# Side-chain substitutions in a minibinder against 3-isopropylmalate dehydratase

The target was the small subunit of 3-isopropylmalate dehydratase.

Target sequence: MIQGRAHIFGDNINTDYIIAGKYTKTLDHTVWVEHLFEDISPGFSKKIQPGDFVVAGRNFGCGSSREQAPVALKYAGVGAVLAKSFARIFFRNAINLGVPVIVCNTDDIHDLDQLRIDLSTQRIFNLTTNQIIPMEPLPDVMIRILSAGGLTPYLKQHKSFDISGRR

Starting minibinder: SEDELEKRFQSLVKNYEDFIIIMQLLLDDDNFERVIEIVGKFKNAGGQLKGLSDDEIEFVRKVIERVEKIMQ

Here is the predicted structure of the unmutated complex.
Amino acid sequence: MIQGRAHIFGDNINTDYIIAGKYTKTLDHTVWVEHLFEDISPGFSKKIQPGDFVVAGRNFGCGSSREQAPVALKYAGVGAVLAKSFARIFFRNAINLGVPVIVCNTDDIHDLDQLRIDLSTQRIFNLTTNQIIPMEPLPDVMIRILSAGGLTPYLKQHKSFDISGRR
Amino acid sequence: SEDELEKRFQSLVKNYEDFIIIMQLLLDDDNFERVIEIVGKFKNAGGQLKGLSDDEIEFVRKVIERVEKIMQ
Repeated sequence: MIQGRAHIFGDNINTDYIIAGKYTKTLDHTVWVEHLFEDISPGFSKKIQPGDFVVAGRNFGCGSSREQAPVALKYAGVGAVLAKSFARIFFRNAINLGVPVIVCNTDDIHDLDQLRIDLSTQRIFNLTTNQIIPMEPLPDVMIRILSAGGLTPYLKQHKSFDISGRR
Repeated sequence: SEDELEKRFQSLVKNYEDFIIIMQLLLDDDNFERVIEIVGKFKNAGGQLKGLSDDEIEFVRKVIERVEKIMQ
């Protein structure tokens, strides 16, 4: 169960808008968080509270396959990213890092709306407007990966792939 | 041995949907496309490594080793 406020962005939010390349030359994640969305939402890291949501239109995370973008979102405390669609590599990198990425119609989500997301039932509640927003289902294994905190933690929890006797 | 490798790969691909999703997340696009191709040949051969090239068998070995190393 994840709850927080919506922060609204548009279409085609490329990875340079998420975190500009000049900040990714360091390994210091606090620099990435500090300058998150700097060009399109100055001071975003100071506006966001842990559990808040990034809400966008089509093609979120387009452009270069910059892994630093979902890392910055994770360390900023973003509870999930909701968008009409995601660039495939960004989607993959977010799941790998345990950052929920949710495909839904975001047209009726407004800035600072209070949202609640239940990944176990895969439902989005807009508590401000009293609406339930359908989400595109994630495969069960992706939900388990997110719950483990990413792909590597998930694989470490599963010490064996011997499923030959399981039915 | 190749027989042991075959049994390990059979186990990994038994839950095909989960395996494909995990490989898509684990591998870059080029290596993921290669996994799809090799799994297709493997399944068409009735779950046997017979008919795969030496390069394809070595690729399977590396994938299994990577997954099992992470799991340890």

All structures and binding outcomes described here were computed, and none was measured.

## 1. K14W + L25N

K14W + L25N was predicted to make the binder far looser than the starting design. Binder L25, in helix 2, had rested against target R92 and I95, with backbone hydrogen bonds to R92 and N96. Binder K14, in helix 1, had lain near the like-charged target R167. The variant could not be placed reliably. Polar asparagine may have suited the leucine's site poorly, but the tryptophan could also have mattered.

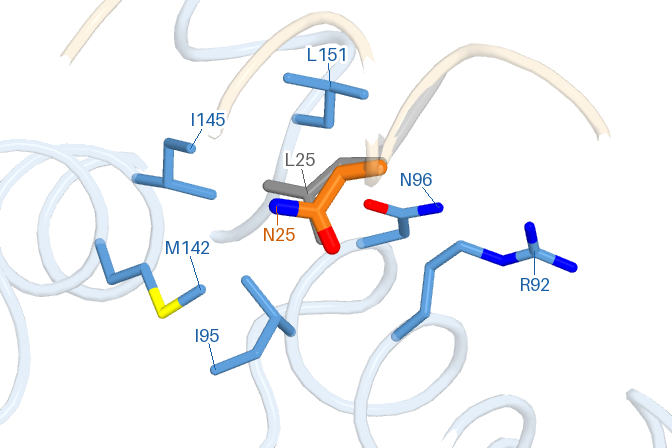
Binder L25N near target R92, I95 and N96, with the old side chain gray, the new one orange and target residues blue. These views use one predicted model apiece and draw its polar contacts as dashes; the discussion ignores those that don't recur across predictions.

## 2. D18H + L25Y

The D18H + L25Y variant was expected to bind far less avidly than the starting design. Binder D18, in helix 2, had touched target V141 and formed a salt bridge with R144. No dependable binding arrangement emerged. Histidine lacks the negative charge for that bridge, and tyrosine may have been too bulky to replace leucine.

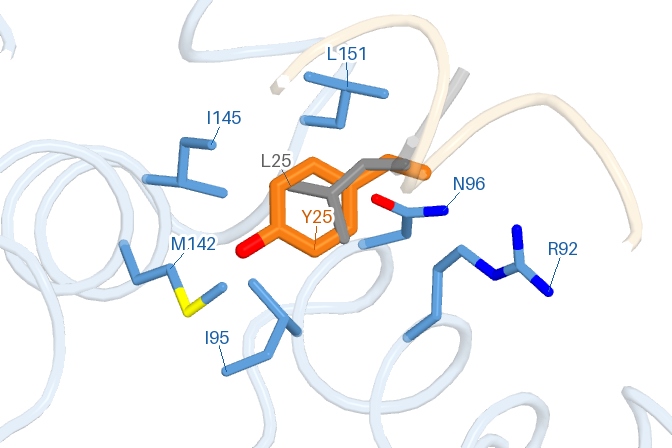
Binder L25Y near target R92, I95, M142 and I145.

## 3. L25P + L26V + D29N

This design tested L25P + L26V + D29N, and the modelled binder was far looser than the starting design. Binder L26 had contacted target L151, while binder D29, in helix 3, had paired with target R88. The new complex was too uncertain to interpret, although proline tends to disrupt helices, valine has less reach than leucine, and asparagine carries no charge.

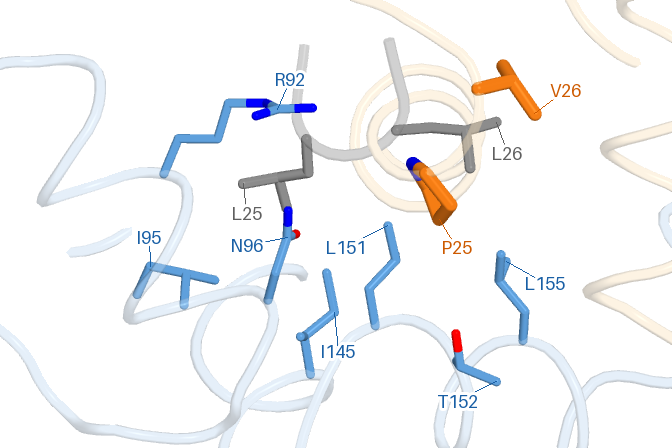
Binder L25P + L26V, superimposed on the earlier design's pose, near target R92, I95 and L151.

## 4. K14D + Q24E

Carrying K14D + Q24E, the binder was predicted to be about as strong as the starting design, which was retained. Binder D14 removed the positive charge near target R167 but found no lasting partner. Binder E24, like the glutamine before it in helix 2, only grazed target R88 and R92. Acids merely placed near arginines apparently offered little.

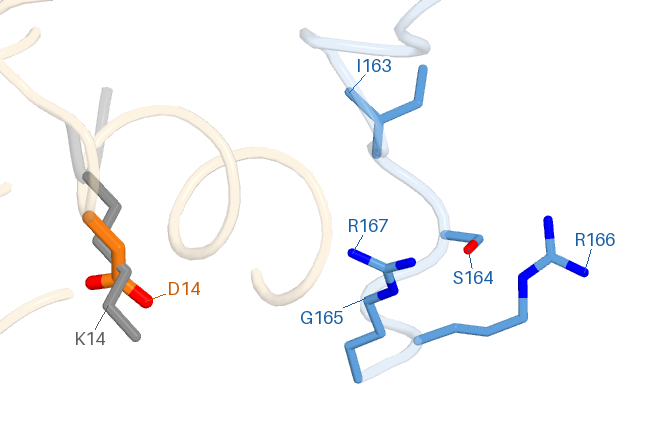
Binder K14D near target R166 and R167.

## 5. L12E + I21T + D29L

With L12E + I21T + D29L in place, predicted binding was worse than for the starting design. Binder L12, in helix 1, had leaned on target F161, which glutamate scarcely reached. In helix 2, binder T21 kept isoleucine's contacts with target V141 and M142 but lost P139. Binder L29 still met target R88, without the salt bridge. Any of these losses could have contributed.

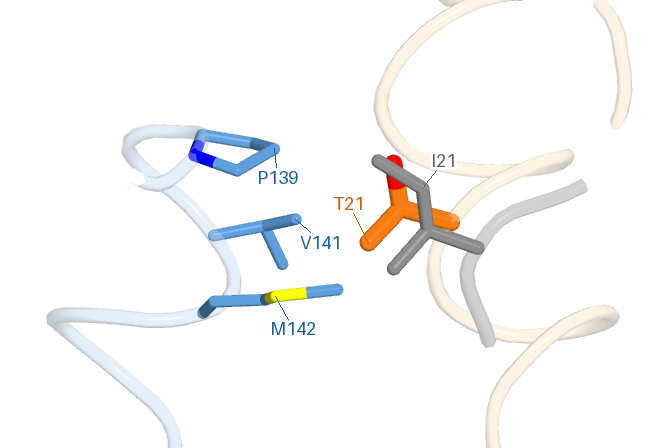
Binder I21T near target P139, V141 and M142.

## 6. S11F + I70S

Calculations indicated that S11F + I70S disfavored complex formation relative to the starting design. In helix 1, binder S11 had only skimmed the target, whereas phenylalanine lay against target D162 and R166. In helix 4, binder I70 had packed against target T152 and L155, which serine hardly touched. Losing that nonpolar packing may have outweighed the new contacts.

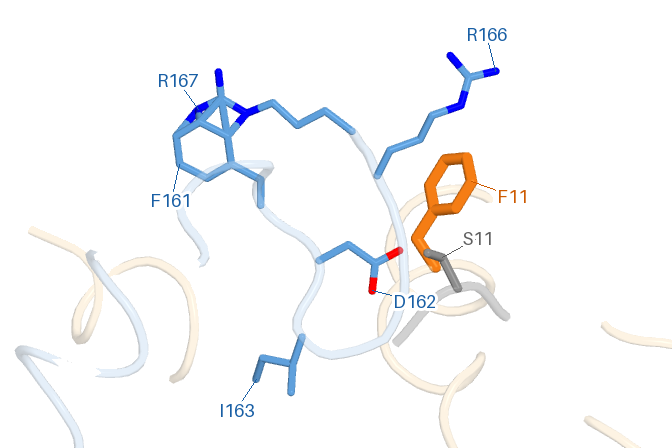
Binder S11F near target F161, D162 and R166.

## 7. K14D + L26E

K14D + L26E made the modelled binder far looser than the starting design, and left it without a credible placement. K14D had been tolerated in design 4, so suspicion fell on binder L26E, which put a charge where leucine had met the nonpolar target L151. It was not tested alone, however.

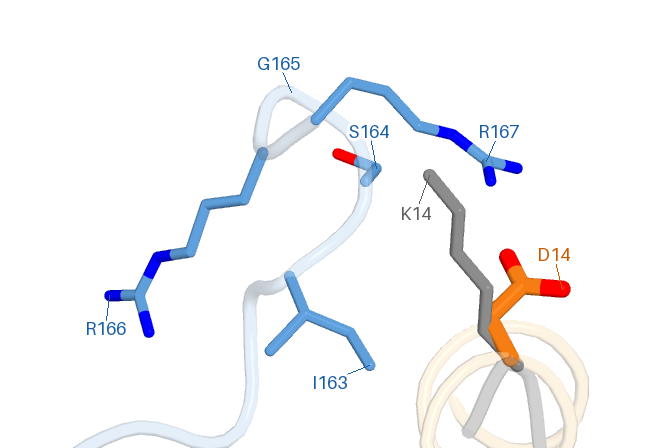
Binder K14D, superimposed on the earlier design's pose, near target R166 and R167.

## 8. Q24S + L27A

The Q24S + L27A variant was predicted to bind far less avidly than the starting design. Binder Q24 had only brushed target R88 and R92, and binder loop residue L27 had only brushed R92. No reliable complex emerged, and such light contacts did not explain so large a loss.

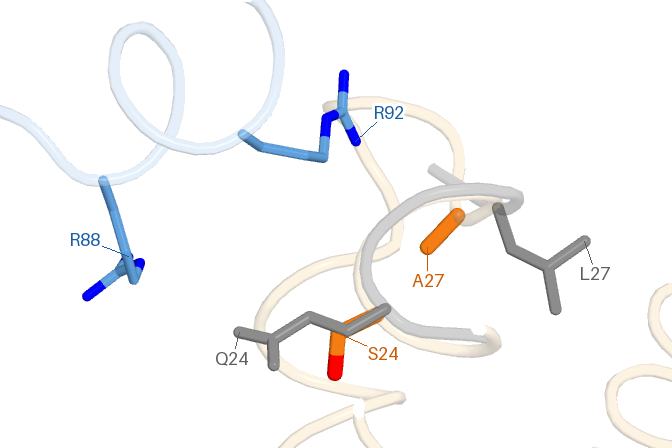
Binder Q24S + L27A near target R88 and R92.

## 9. K14E + I22V

Next came K14E + I22V, giving a binder computed to be looser than the starting design. Binder E14, like D14 earlier, made no persistent contact. In helix 2, binder I22 had rested on target V141, whereas valine met target I163 instead. The shorter side chain may have filled this nonpolar site less well.

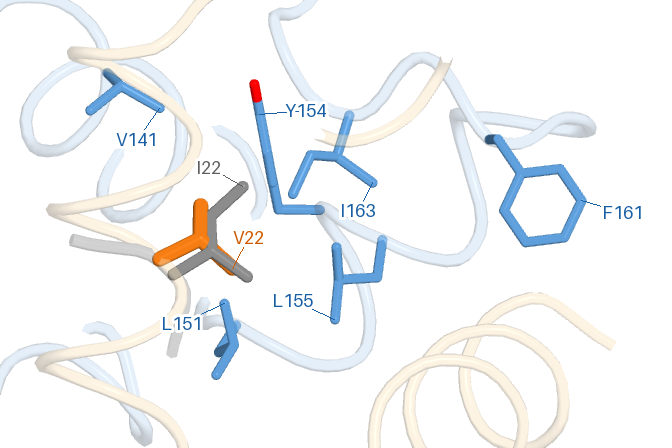
Binder I22V near target V141 and I163.

## 10. Q24K + M71Q

Carrying Q24K + M71Q, the binder was predicted to be far stronger than the starting design. Binder M71, in helix 4, had lain against target L155, K159, S160 and F161. Glutamine kept the L155 contact and hydrogen-bonded to the backbone of target L155 and H158. Its amide plausibly suited this spot, since backbone groups often lack partners where a helix gives way to a loop. Binder K24 only grazed target R92, although a contribution could not be excluded. Both substitutions were carried forward as the best design so far.

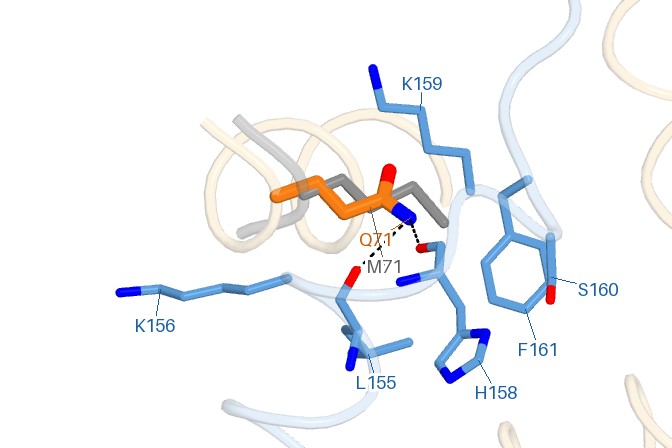
Binder M71Q near target L155, H158 and F161.

## 11. S11K + L27H

With S11K + L27H in place, modelled binding was worse than for the best design so far. Binder K11 settled against target F161 and D162, which serine had only skimmed. However, binder L27 had by now formed a backbone hydrogen bond to target R92, and the histidine variant lost it, perhaps outweighing the added packing.

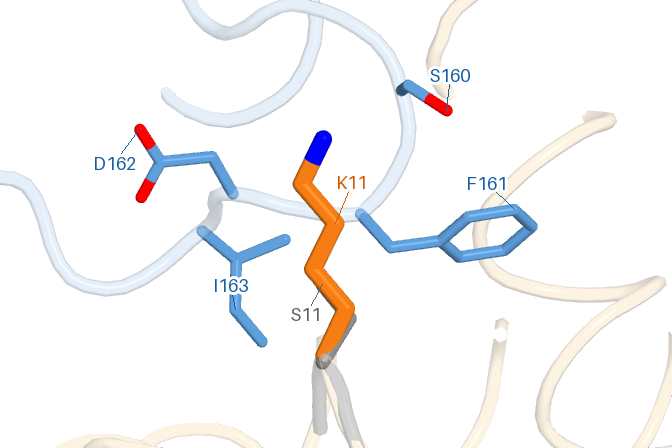
Binder S11K near target F161 and D162.

## 12. K7E + I22V + Q71M

Calculations indicated that K7E + I22V + Q71M strongly disfavored binding relative to the best design so far. Binder position 7, in helix 1, had no stable contact before or after. Binder V22 exchanged target V141 for F161 and I163. Binder M71 touched target L155 and F161 but lost glutamine's hydrogen bonds, a result consistent with their importance without isolating it.

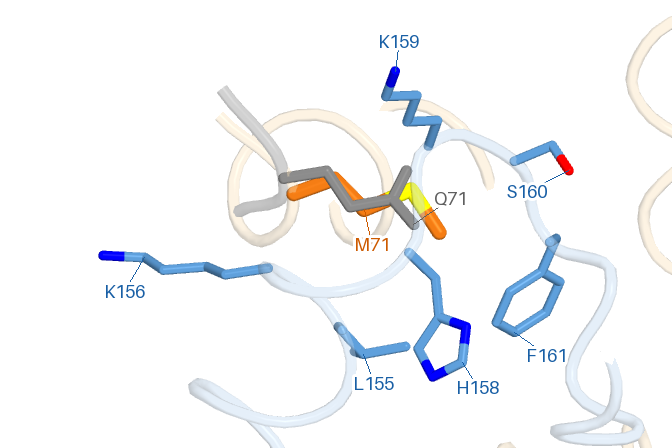
Binder Q71M near target L155, H158 and F161.

## 13. K7E + F19L

K7E + F19L was predicted to make the binder far looser than the best design so far. Neither original residue had consistently touched the target, and binder L19, in helix 2, even gained contact with target F161. The contacts therefore left the loss unexplained. Binder F19 may have supported the minibinder's own fold, or the charge reversal may have been costly.

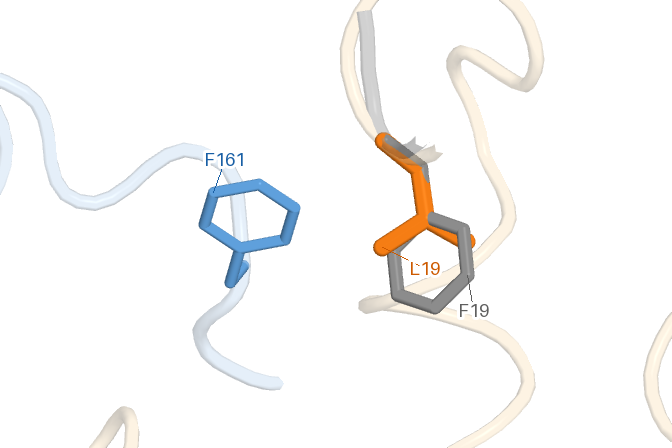
Binder F19L near target F161.

## 14. S11M + L26M + Q71N

The S11M + L26M + Q71N variant was expected to bind far less avidly than the best design so far. Binder M11 made only glancing contacts, and binder M26 largely withdrew from target L151. Binder N71 lost the hydrogen bonds to target L155 and H158, possibly because asparagine carries its amide on a chain one carbon shorter.

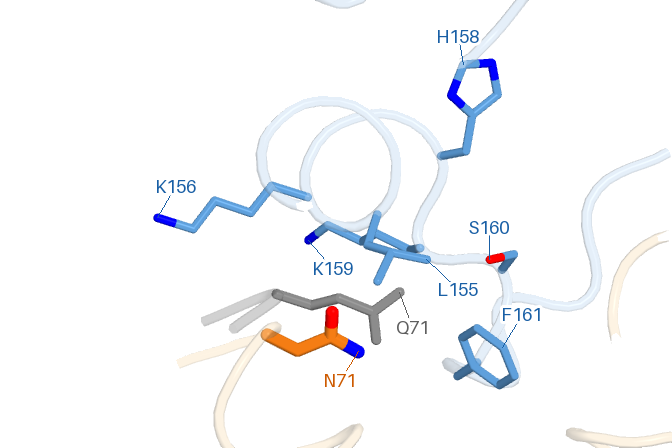
Binder Q71N near target L155, K156 and H158.

## 15. I22V + I70A + Q71R

This design tested I22V + I70A + Q71R, and the modelled binder was far looser than the best design so far. Binder V22 moved from target V141 to F161, and binder A70 scarcely reached target T152 and L155. Binder R71 kept the hydrogen bonds to the target backbone and added another to K159. These apparently could not offset the lost packing, or the cost of a positive charge beside target K156 and K159.

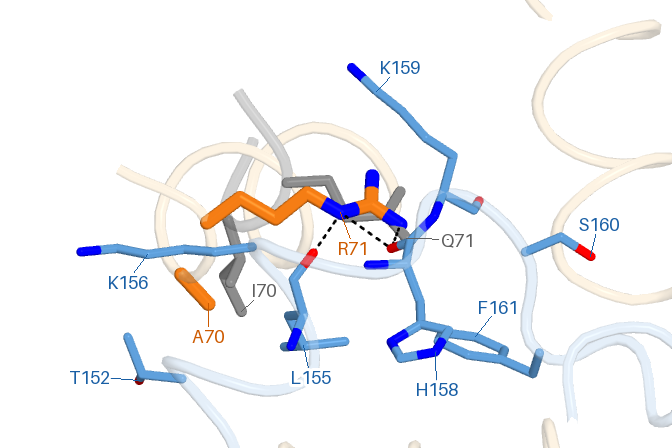
Binder I70A + Q71R near target T152, L155, H158 and K159.

## 16. S11L + L12M + I64V

Carrying S11L + L12M + I64V, the binder was predicted to be stronger than the best design so far, and all three substitutions were carried forward. Binder L11 and V64, the latter in helix 4, packed against target F161, which their predecessors had touched lightly or not steadily. Binder M12 kept its F161 contact and added a hydrogen bond between their backbones.

Elsewhere, binder K14 gained a salt bridge with target D162, and binder D18 a hydrogen bond to target S164. Surrounding the aromatic ring with nonpolar side chains may have steadied this target loop, though no single substitution could be credited.

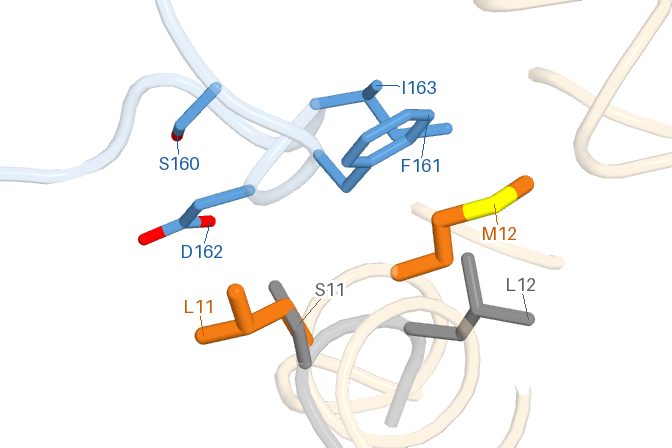
Binder S11L + L12M near target S160, F161, D162 and I163.

## 17. R8W + I22F + L25M

With R8W + I22F + L25M in place, predicted binding was far worse than for the best design so far. In helix 1, binder W8 added target S160 to arginine's F161 contact. Binder F22 kept target I163 but traded V141 for L151 and L155, while binder M25 added target M142 and I145. The recently gained polar links to target F161, D162 and S164 all disappeared, suggesting that the larger or longer side chains disturbed the loop's fit.

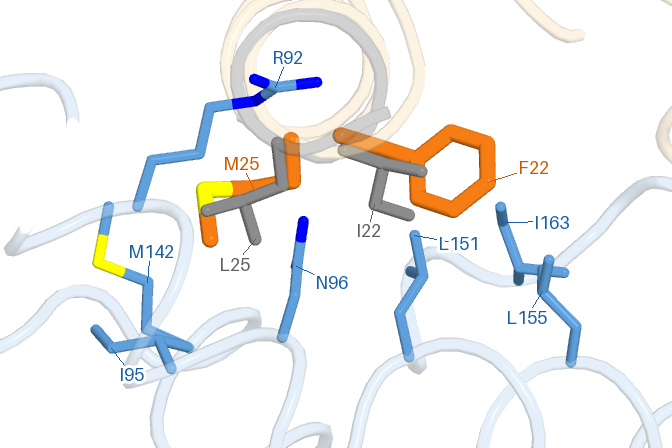
Binder I22F + L25M near target R92, I95, M142, L151 and L155.

## 18. L25F + D29A

Calculations indicated that L25F + D29A strongly disfavored binding relative to the best design so far. Binder F25 gave up target R92 for M142 and I145, and binder A29 lost the salt bridge to target R88. Farther away, binder R8 left target F161, and binder M12 and D18 lost their hydrogen bonds to that loop. The disturbance seemed to spread across the interface.

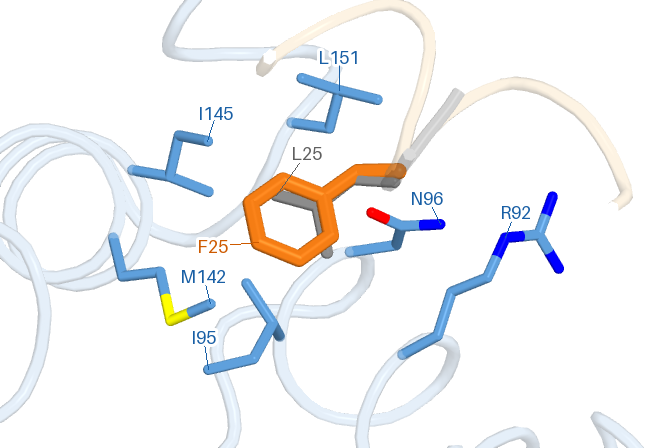
Binder L25F near target R92, I95, M142 and I145.

## The resulting design and the target's preferences

Design 16 was the best overall, with far better predicted binding than the starting design. It carried S11L + L12M + Q24K + I64V + M71Q.

Final sequence: SEDELEKRFQLMVKNYEDFIIIMKLLLDDDNFERVIEIVGKFKNAGGQLKGLSDDEIEFVRKVVERVEKIQQ

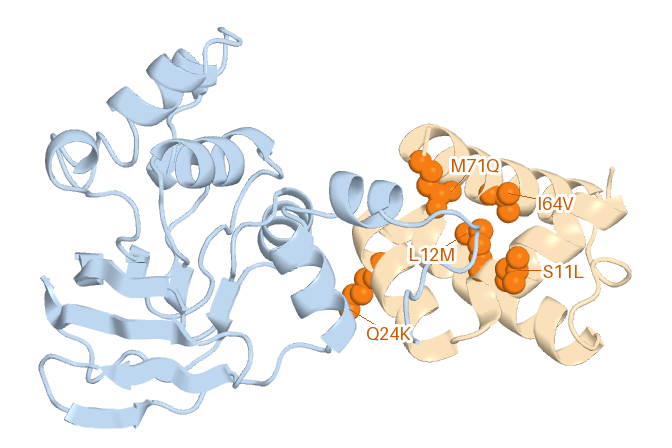
The final complex, with the target pale blue, the binder pale orange and side chains that differ from the start as orange spheres.

Because substitutions always came in groups, preferences at single positions remained inferences. The predictions favored medium-sized aliphatic side chains along binder helix 2: I21 against target P139, V141 and M142; I22 against target V141 and I163; L25 against target R92 and I95; and L26 against target L151. They also favored nonpolar binder L11, M12 and V64 around target F161, binder I70 on target T152 and L155, and a glutamine at binder position 71, whose hydrogen bonds in the final model reached the backbone of target L155 and S160.

Around this packing, the favored design paired binder D18 with target R144 and R166, binder D29 with target R88, and binder K14 with target D162. Binder L27 kept a backbone hydrogen bond to target R92.

The predictions disfavored designs that shortened binder positions 21, 22, 26 or 70, made the nonpolar contacts polar, or removed the acids at 18 or 29. Every design that replaced binder I22, L25, L26 or L27 fared worse in the models, even when a bulkier side chain touched more of the target.